Q: What is the target, and where is the site?

A: It is a Clostridium flagellin, the building block of the flagellar filament, or possibly one domain of it. The site is mostly helical, with leucines and isoleucines among small, polar and charged residues.

Q: Here is the target: MSKRDIRYKINQYTSAVGRINSAVSDIDSSNNYNLYKARDGVGNSIGGKAGLNIYNNISNLISSSNSLRSGLGSSSRNINNEIWSLEYEYDNEAE

And here is the starting minibinder: EDLDEYDEYLKEQAEGFIKKNREAIKEILSVPDKKNSKEFKEIAKLLLKVFKKADKADLKLLGGDSEDKEEKKKKAEKLFEIFEKII

This is the structural model for those sequences.
């Protein structure tokens, strides 16, 4: 792989990390707090099968939010590791 | 190829979260209890805040300017308007 090819790949991976990190900031702990408030609000305000169903759906939403943030974080770290490897390869590659 | 697999996995996860968020809003707004209408509206506002943030994150994960990204943005904005009028 040429230095030009390595640099192009580094640029693409760097862009992906930036998009992922920016997306993580949008679905941060403040967002999770709002989900907990909504779930607790349902529990206090809505009874019966409707209340239980909505409560459980928000609980599933909280789990989905946590999994998404964890997955985005893992992907960002993995891509950064690939960037490090590509930078090492770039430094050792002939022109 | 390597980034394509990351993009597809992340896209599927984000779409799943968005769908669940949208359905939760629809469910709370469908409850016929007028005695708690202020509480239901407050709950829906919290979920709408989450939905707007999830949509913003999803659009960032798409990368580049594509027709699919612009179409998704327009659909989401229309849906935000509908929910805001109801709330």

How are swaps judged?

A: Structures and binding changes alike are computed by a model assessing predicted interfaces, not measured. Each trial is compared with the baseline, the best design so far.

Q: What happens with the binder's leucine 10 to tyrosine and phenylalanine 17 to leucine?

A: Predicted affinity holds about level, so the baseline stays. Leu10 touches the target's Ile20 and Leu72. Tyrosine leaves Ile20 but reaches Leu68, and hydrogen-bonds to Ser75 and the Gly71 backbone. The smaller Leu17 keeps the target's Leu61, Ser64 and Ser65 but loses Leu35 and Leu68. Gains and losses may cancel.

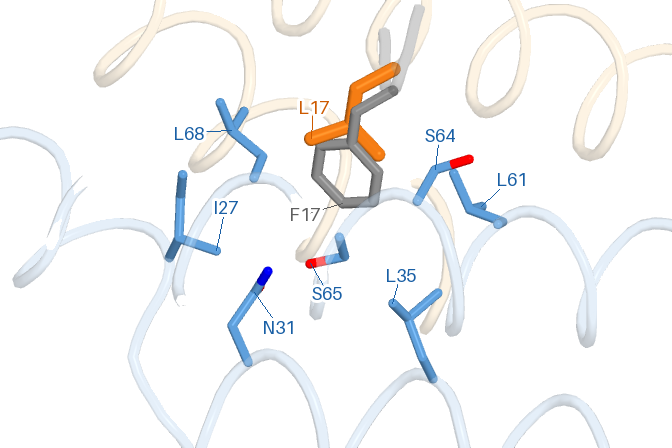
Phenylalanine 17 to leucine near the target's Leu35, Leu61 and Leu68, with the old side chain gray, the new one orange and target residues blue. Here and below, any dashes link polar atoms that lie close in one sampled model; the description keeps to bonds found in a majority of the models.

Q: Isoleucine 43 to threonine, with leucine 61 to methionine?

A: Predicted affinity falls sharply, and the binder cannot be placed reliably. Ile43 covers the target's Ala38, Gly41 and Val42, while the binder's Leu61 meets Ile20, Ala23 and Leu72. A polar threonine or a flexible methionine could suit these nonpolar patches less well.

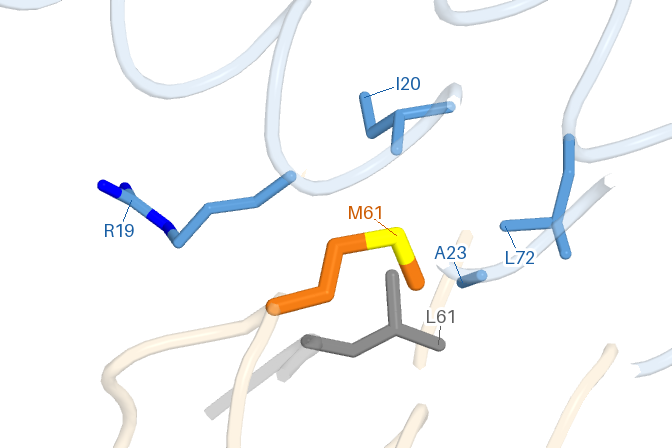
Leucine 61 to methionine beside the target's Ile20, Ala23 and Leu72.

Q: Glutamine 13 to isoleucine and valine 50 to isoleucine?

A: This is expected to be a much weaker binder, with no dependable pose. Gln13 only grazes the target's Leu68, while Val50 rests against Asn31 and Leu35. An extra carbon might crowd that spot, but either swap could be responsible.

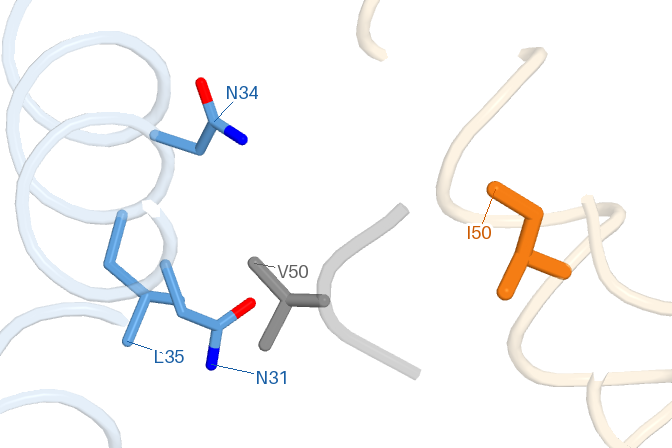
Valine 50 to isoleucine, overlaid on the earlier pose, by the target's Asn31, Asn34 and Leu35.

Q: How about lysine 20 to tyrosine with glutamate 39 to glutamine?

A: There is a large fall in predicted affinity. Both positions go from brushing the target to firmer contact, Tyr20 with its Ser64 and Gln39 with its Ser45. The salt bridge from binder Asp7 to target Arg19 disappears, but it also does so in the level first trial, so the contacts leave the drop unexplained.

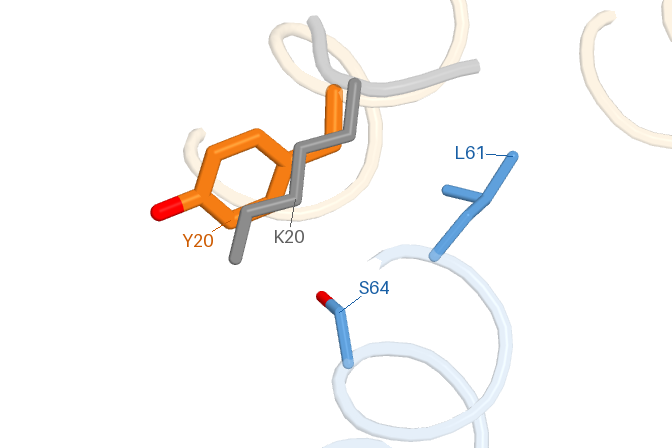
Lysine 20 to tyrosine near the target's Leu61 and Ser64.

Q: Leucine 3 to methionine and leucine 10 to phenylalanine?

A: A far weaker binder is expected, and its placement is uncertain. Leu3 lies against the target's Gln12, Tyr13 and Ala16, and Leu10 against Ile20 and Leu72. A ring at 10 is tolerated in the tyrosine variant, so the trouble may be the missing hydroxyl or the methionine.

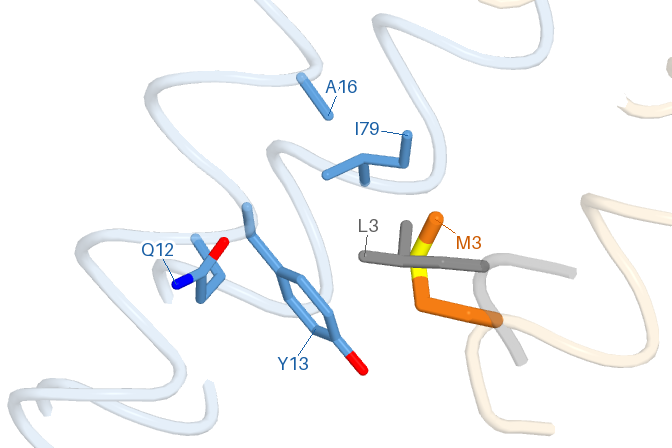
Leucine 3 to methionine by the target's Gln12, Tyr13 and Ala16.

Q: Leucine 10 to isoleucine, plus glycine 63 to alanine?

A: Predicted affinity falls steeply. Ile10, branched nearer the backbone, keeps the target's Leu72 but loses Ile20, and Ala63 gives up the loop's faint touch on Arg19. The binder's Leu3 trades the target's Gln12 and Ala16 for Ile79, and the salt bridge to Arg19 breaks, suggesting that this end of the helix shifts.

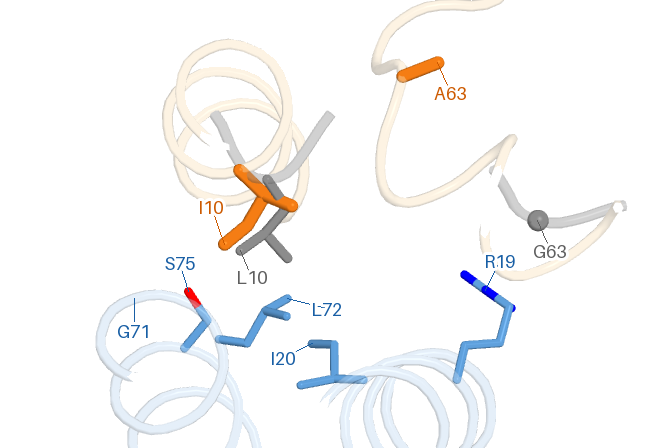
Leucine 10 to isoleucine and glycine 63 to alanine, with the target's Arg19, Ile20 and Leu72.

Q: Leucine 3 to isoleucine and glutamate 39 to histidine?

A: The variant is expected to be a much weaker binder, and no trustworthy pose emerges. Isoleucine may fit the target's Gln12, Tyr13 and Ala16 less well than leucine. Glu39 hardly reaches the target's Ser45, but its charge could matter.

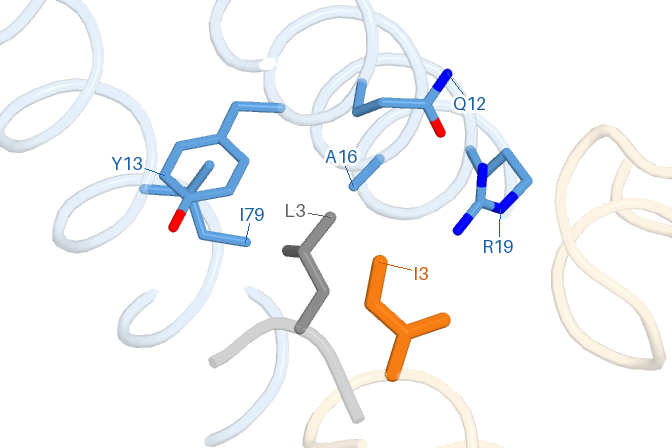
Leucine 3 to isoleucine, overlaid on the earlier pose, near the target's Gln12, Tyr13 and Ala16.

Q: What about phenylalanine 40 to tyrosine and lysine 53 to proline?

A: Predicted affinity falls a long way, leaving the pose in doubt. Phe40 leans on the target's Ser45 and Ile46, and Lys53 on Asp26. Proline lacks the backbone hydrogen a helix needs, so it plausibly distorts the binder's second helix, though the added hydroxyl at 40 may contribute.

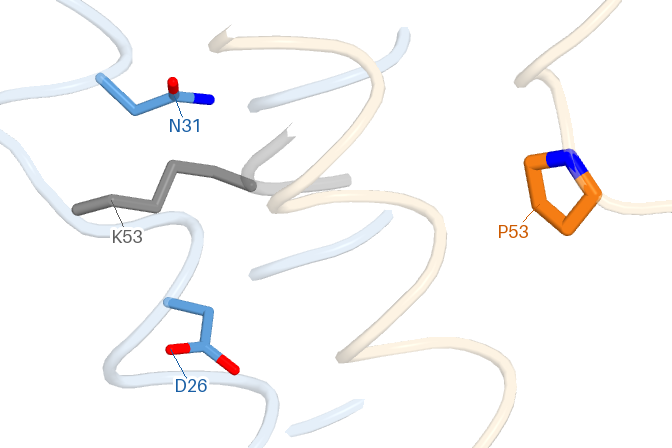
Lysine 53 to proline, overlaid on the earlier pose, by the target's Asp26 and Asn31.

Q: Glutamate 27 to leucine with lysine 60 to asparagine?

A: Expect a much weaker binder, with no settled placement. Glu27 hydrogen-bonds to the target's Asn53 and Asn57 and touches Ile54. Lys60 hydrogen-bonds to its Ser22 and forms a salt bridge with Asp26. Leucine's side chain cannot hydrogen-bond, and the short, neutral asparagine cannot make the bridge.

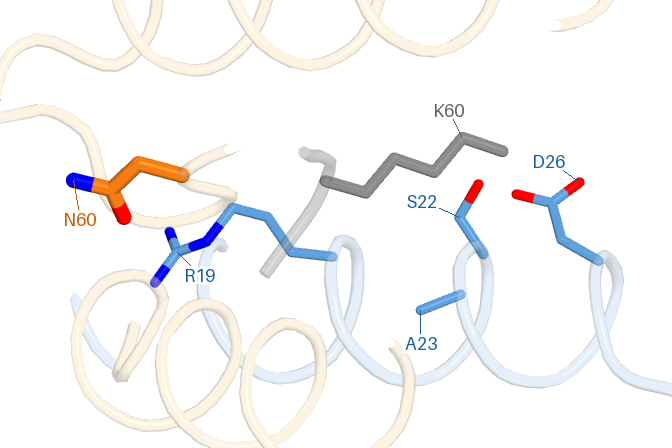
Lysine 60 to asparagine, overlaid on the earlier pose, near the target's Ser22, Ala23 and Asp26.

Q: Isoleucine 43 to methionine and lysine 56 to tyrosine?

A: Predicted affinity falls heavily, and the docking is unreliable. Methionine may match the shallow surface at the target's Ala38, Gly41 and Val42 poorly, while tyrosine removes a positive charge beside its Asp26.

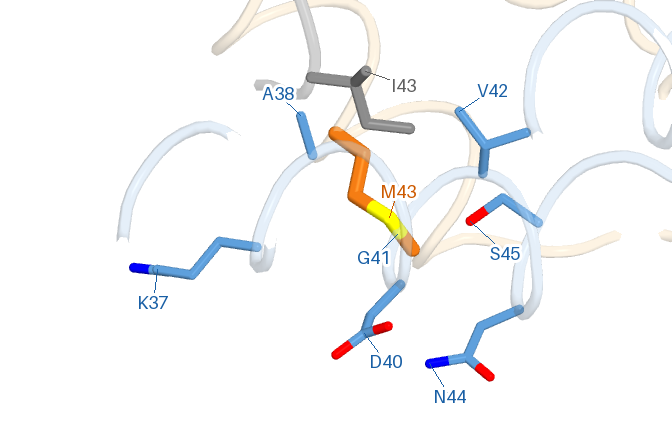
Isoleucine 43 to methionine, overlaid on the earlier pose, against the target's Ala38, Gly41 and Val42.

Q: Lysine 49 to arginine and lysine 56 to methionine?

A: This too is expected to be a far weaker binder, without a clear pose. Lys49 just skims the target's Asn31 and Asn34, and arginine keeps its charge. Both replacements of Lys56 remove the charge next to the target's Asp26, a possible common cause, though neither is tested alone.

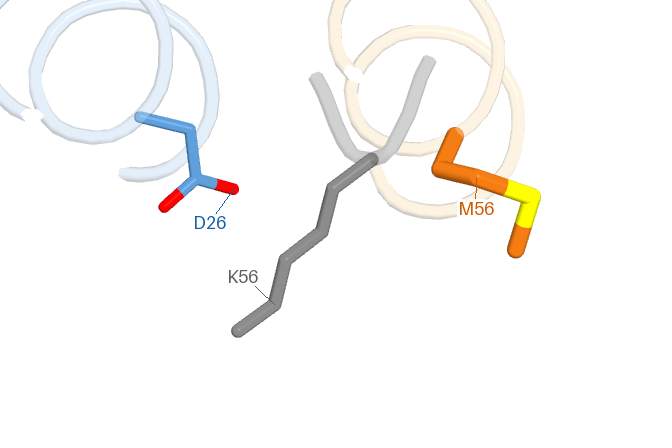
Lysine 56 to methionine beside the target's Asp26.

Q: Leucine 46 to glutamine with alanine 57 to histidine?

A: Predicted affinity falls greatly, and the binder's position is unresolved. Leu46 lies along the target's Asn34, Lys37 and Ala38, and Ala57 sits against Ala23. Glutamine gives up nonpolar surface, and histidine may be too bulky where two alanines meet.

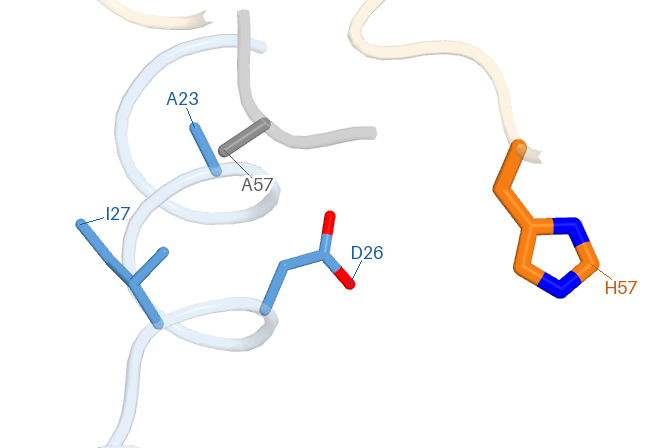
Alanine 57 to histidine, overlaid on the earlier pose, by the target's Ala23, Asp26 and Ile27.

Q: Isoleucine 43 to valine and glycine 63 to proline?

A: A much weaker binder is expected, again with an uncertain pose. Valine offers less surface to the target's Ala38, Gly41 and Val42, and proline restricts the loop near Arg19. Three replacements of Ile43 now accompany large losses, hinting at a close fit, though each has a partner swap.

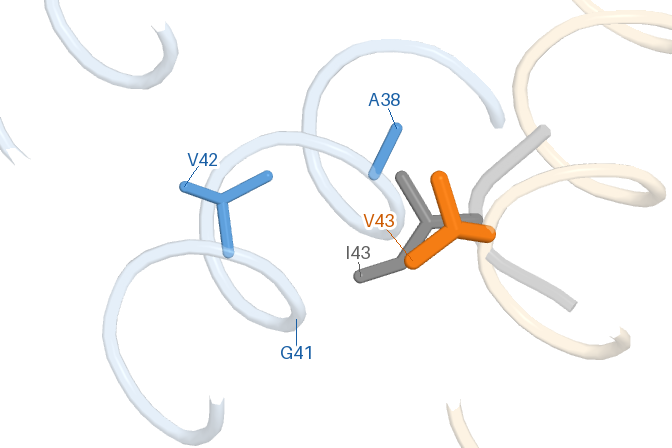
Isoleucine 43 to valine, overlaid on the earlier pose, near the target's Ala38, Gly41 and Val42.

Q: Phenylalanine 17 to histidine and alanine 24 to valine?

A: Predicted affinity rises sharply, and both swaps enter the baseline. Ala24 has no steady contact, whereas valine reaches the target's Asn57, Ile58 and Leu61, probably filling a largely nonpolar gap. His17 loses the target's Leu35 and Leu61 but keeps Ser64, Ser65 and Leu68, where a polar ring may suit the serines. Neither swap can be credited alone.

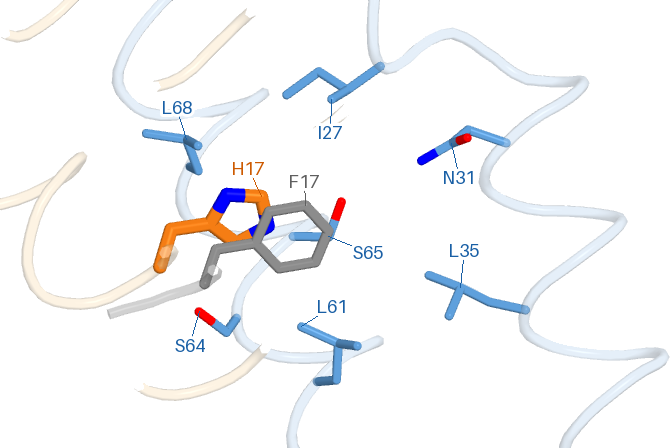
Phenylalanine 17 to histidine among the target's Leu35, Leu61, Ser64, Ser65 and Leu68.

Q: Aspartate 2 to tyrosine and alanine 54 to arginine?

A: Against the new baseline, predicted affinity falls a long way. Both old residues scarcely touch the target. Tyr2 meets its Tyr13 and Glu82, and Arg54 hydrogen-bonds to its Ser30, Asn32 and Ser65. However, the binder's Tyr9, Asn21 and Val50 lose the target's Gly71, Leu61 and Asn31 respectively. Burying a large, charged arginine may cost more than its bonds repay.

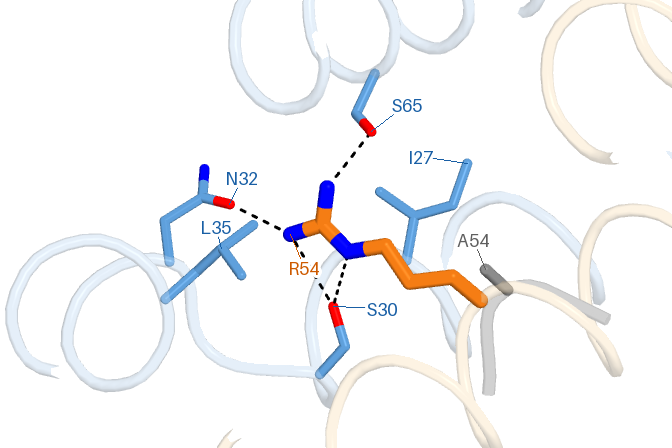
Alanine 54 to arginine by the target's Ser30, Asn32 and Ser65.

Q: Asparagine 21 to serine and glutamate 27 to leucine?

A: This is expected to be a stronger binder, and it becomes the baseline. Ser21 mostly withdraws from the target's Leu61. Leu27 trades a hydrogen bond to the target's Asn57 for packing against Asn53, Ile54 and Asn57, which may suit the nonpolar Ile54. That suggests the earlier loss with Leu27 comes from replacing Lys60, although the backgrounds differ.

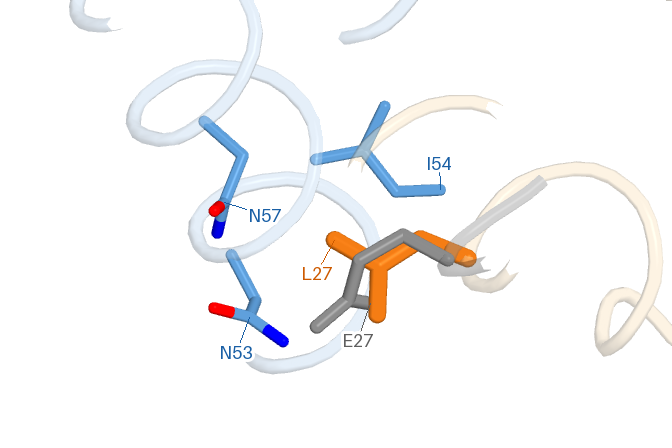
Glutamate 27 to leucine against the target's Asn53, Ile54 and Asn57.

Q: Which design is best overall?

A: The latest baseline, carrying His17, Ser21, Val24 and Leu27: EDLDEYDEYLKEQAEGHIKKSREVIKLILSVPDKKNSKEFKEIAKLLLKVFKKADKADLKLLGGDSEDKEEKKKKAEKLFEIFEKII

It is expected to be a much stronger binder than the starting design, and its interface is confidently predicted.

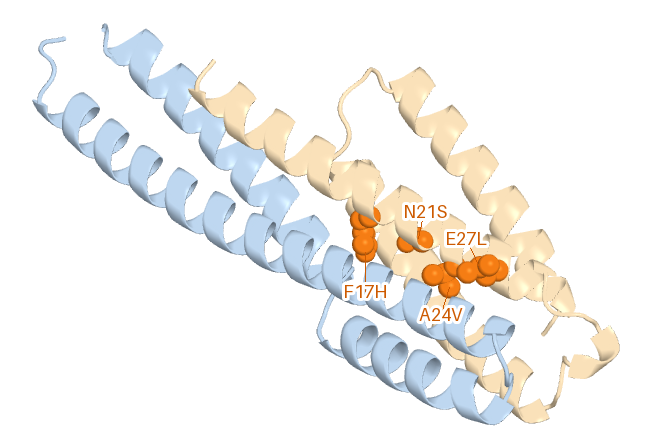
The final complex, with the target pale blue, the binder pale orange and the changed side chains as orange spheres.

Q: What does this target want from a binder?

A: With swaps tested only in pairs, the advice is inferred. On the binder's first helix, the predictions favor leucines at 3 and 10, histidine at 17 beside the target's serines, and nonpolar Val24 and Leu27, with serine at 21, along the target's stretch from Asn53 to Leu61.

On the second helix, they favor keeping nonpolar Phe40, Ile43, Leu46, Val50 and Leu61, small alanines at 54 and 57, and lysines at 56 and 60 facing the target's Asp26. They disfavor proline in that helix, replacing the loop's Gly63, and bulky side chains where the two proteins come close, even ones that add hydrogen bonds.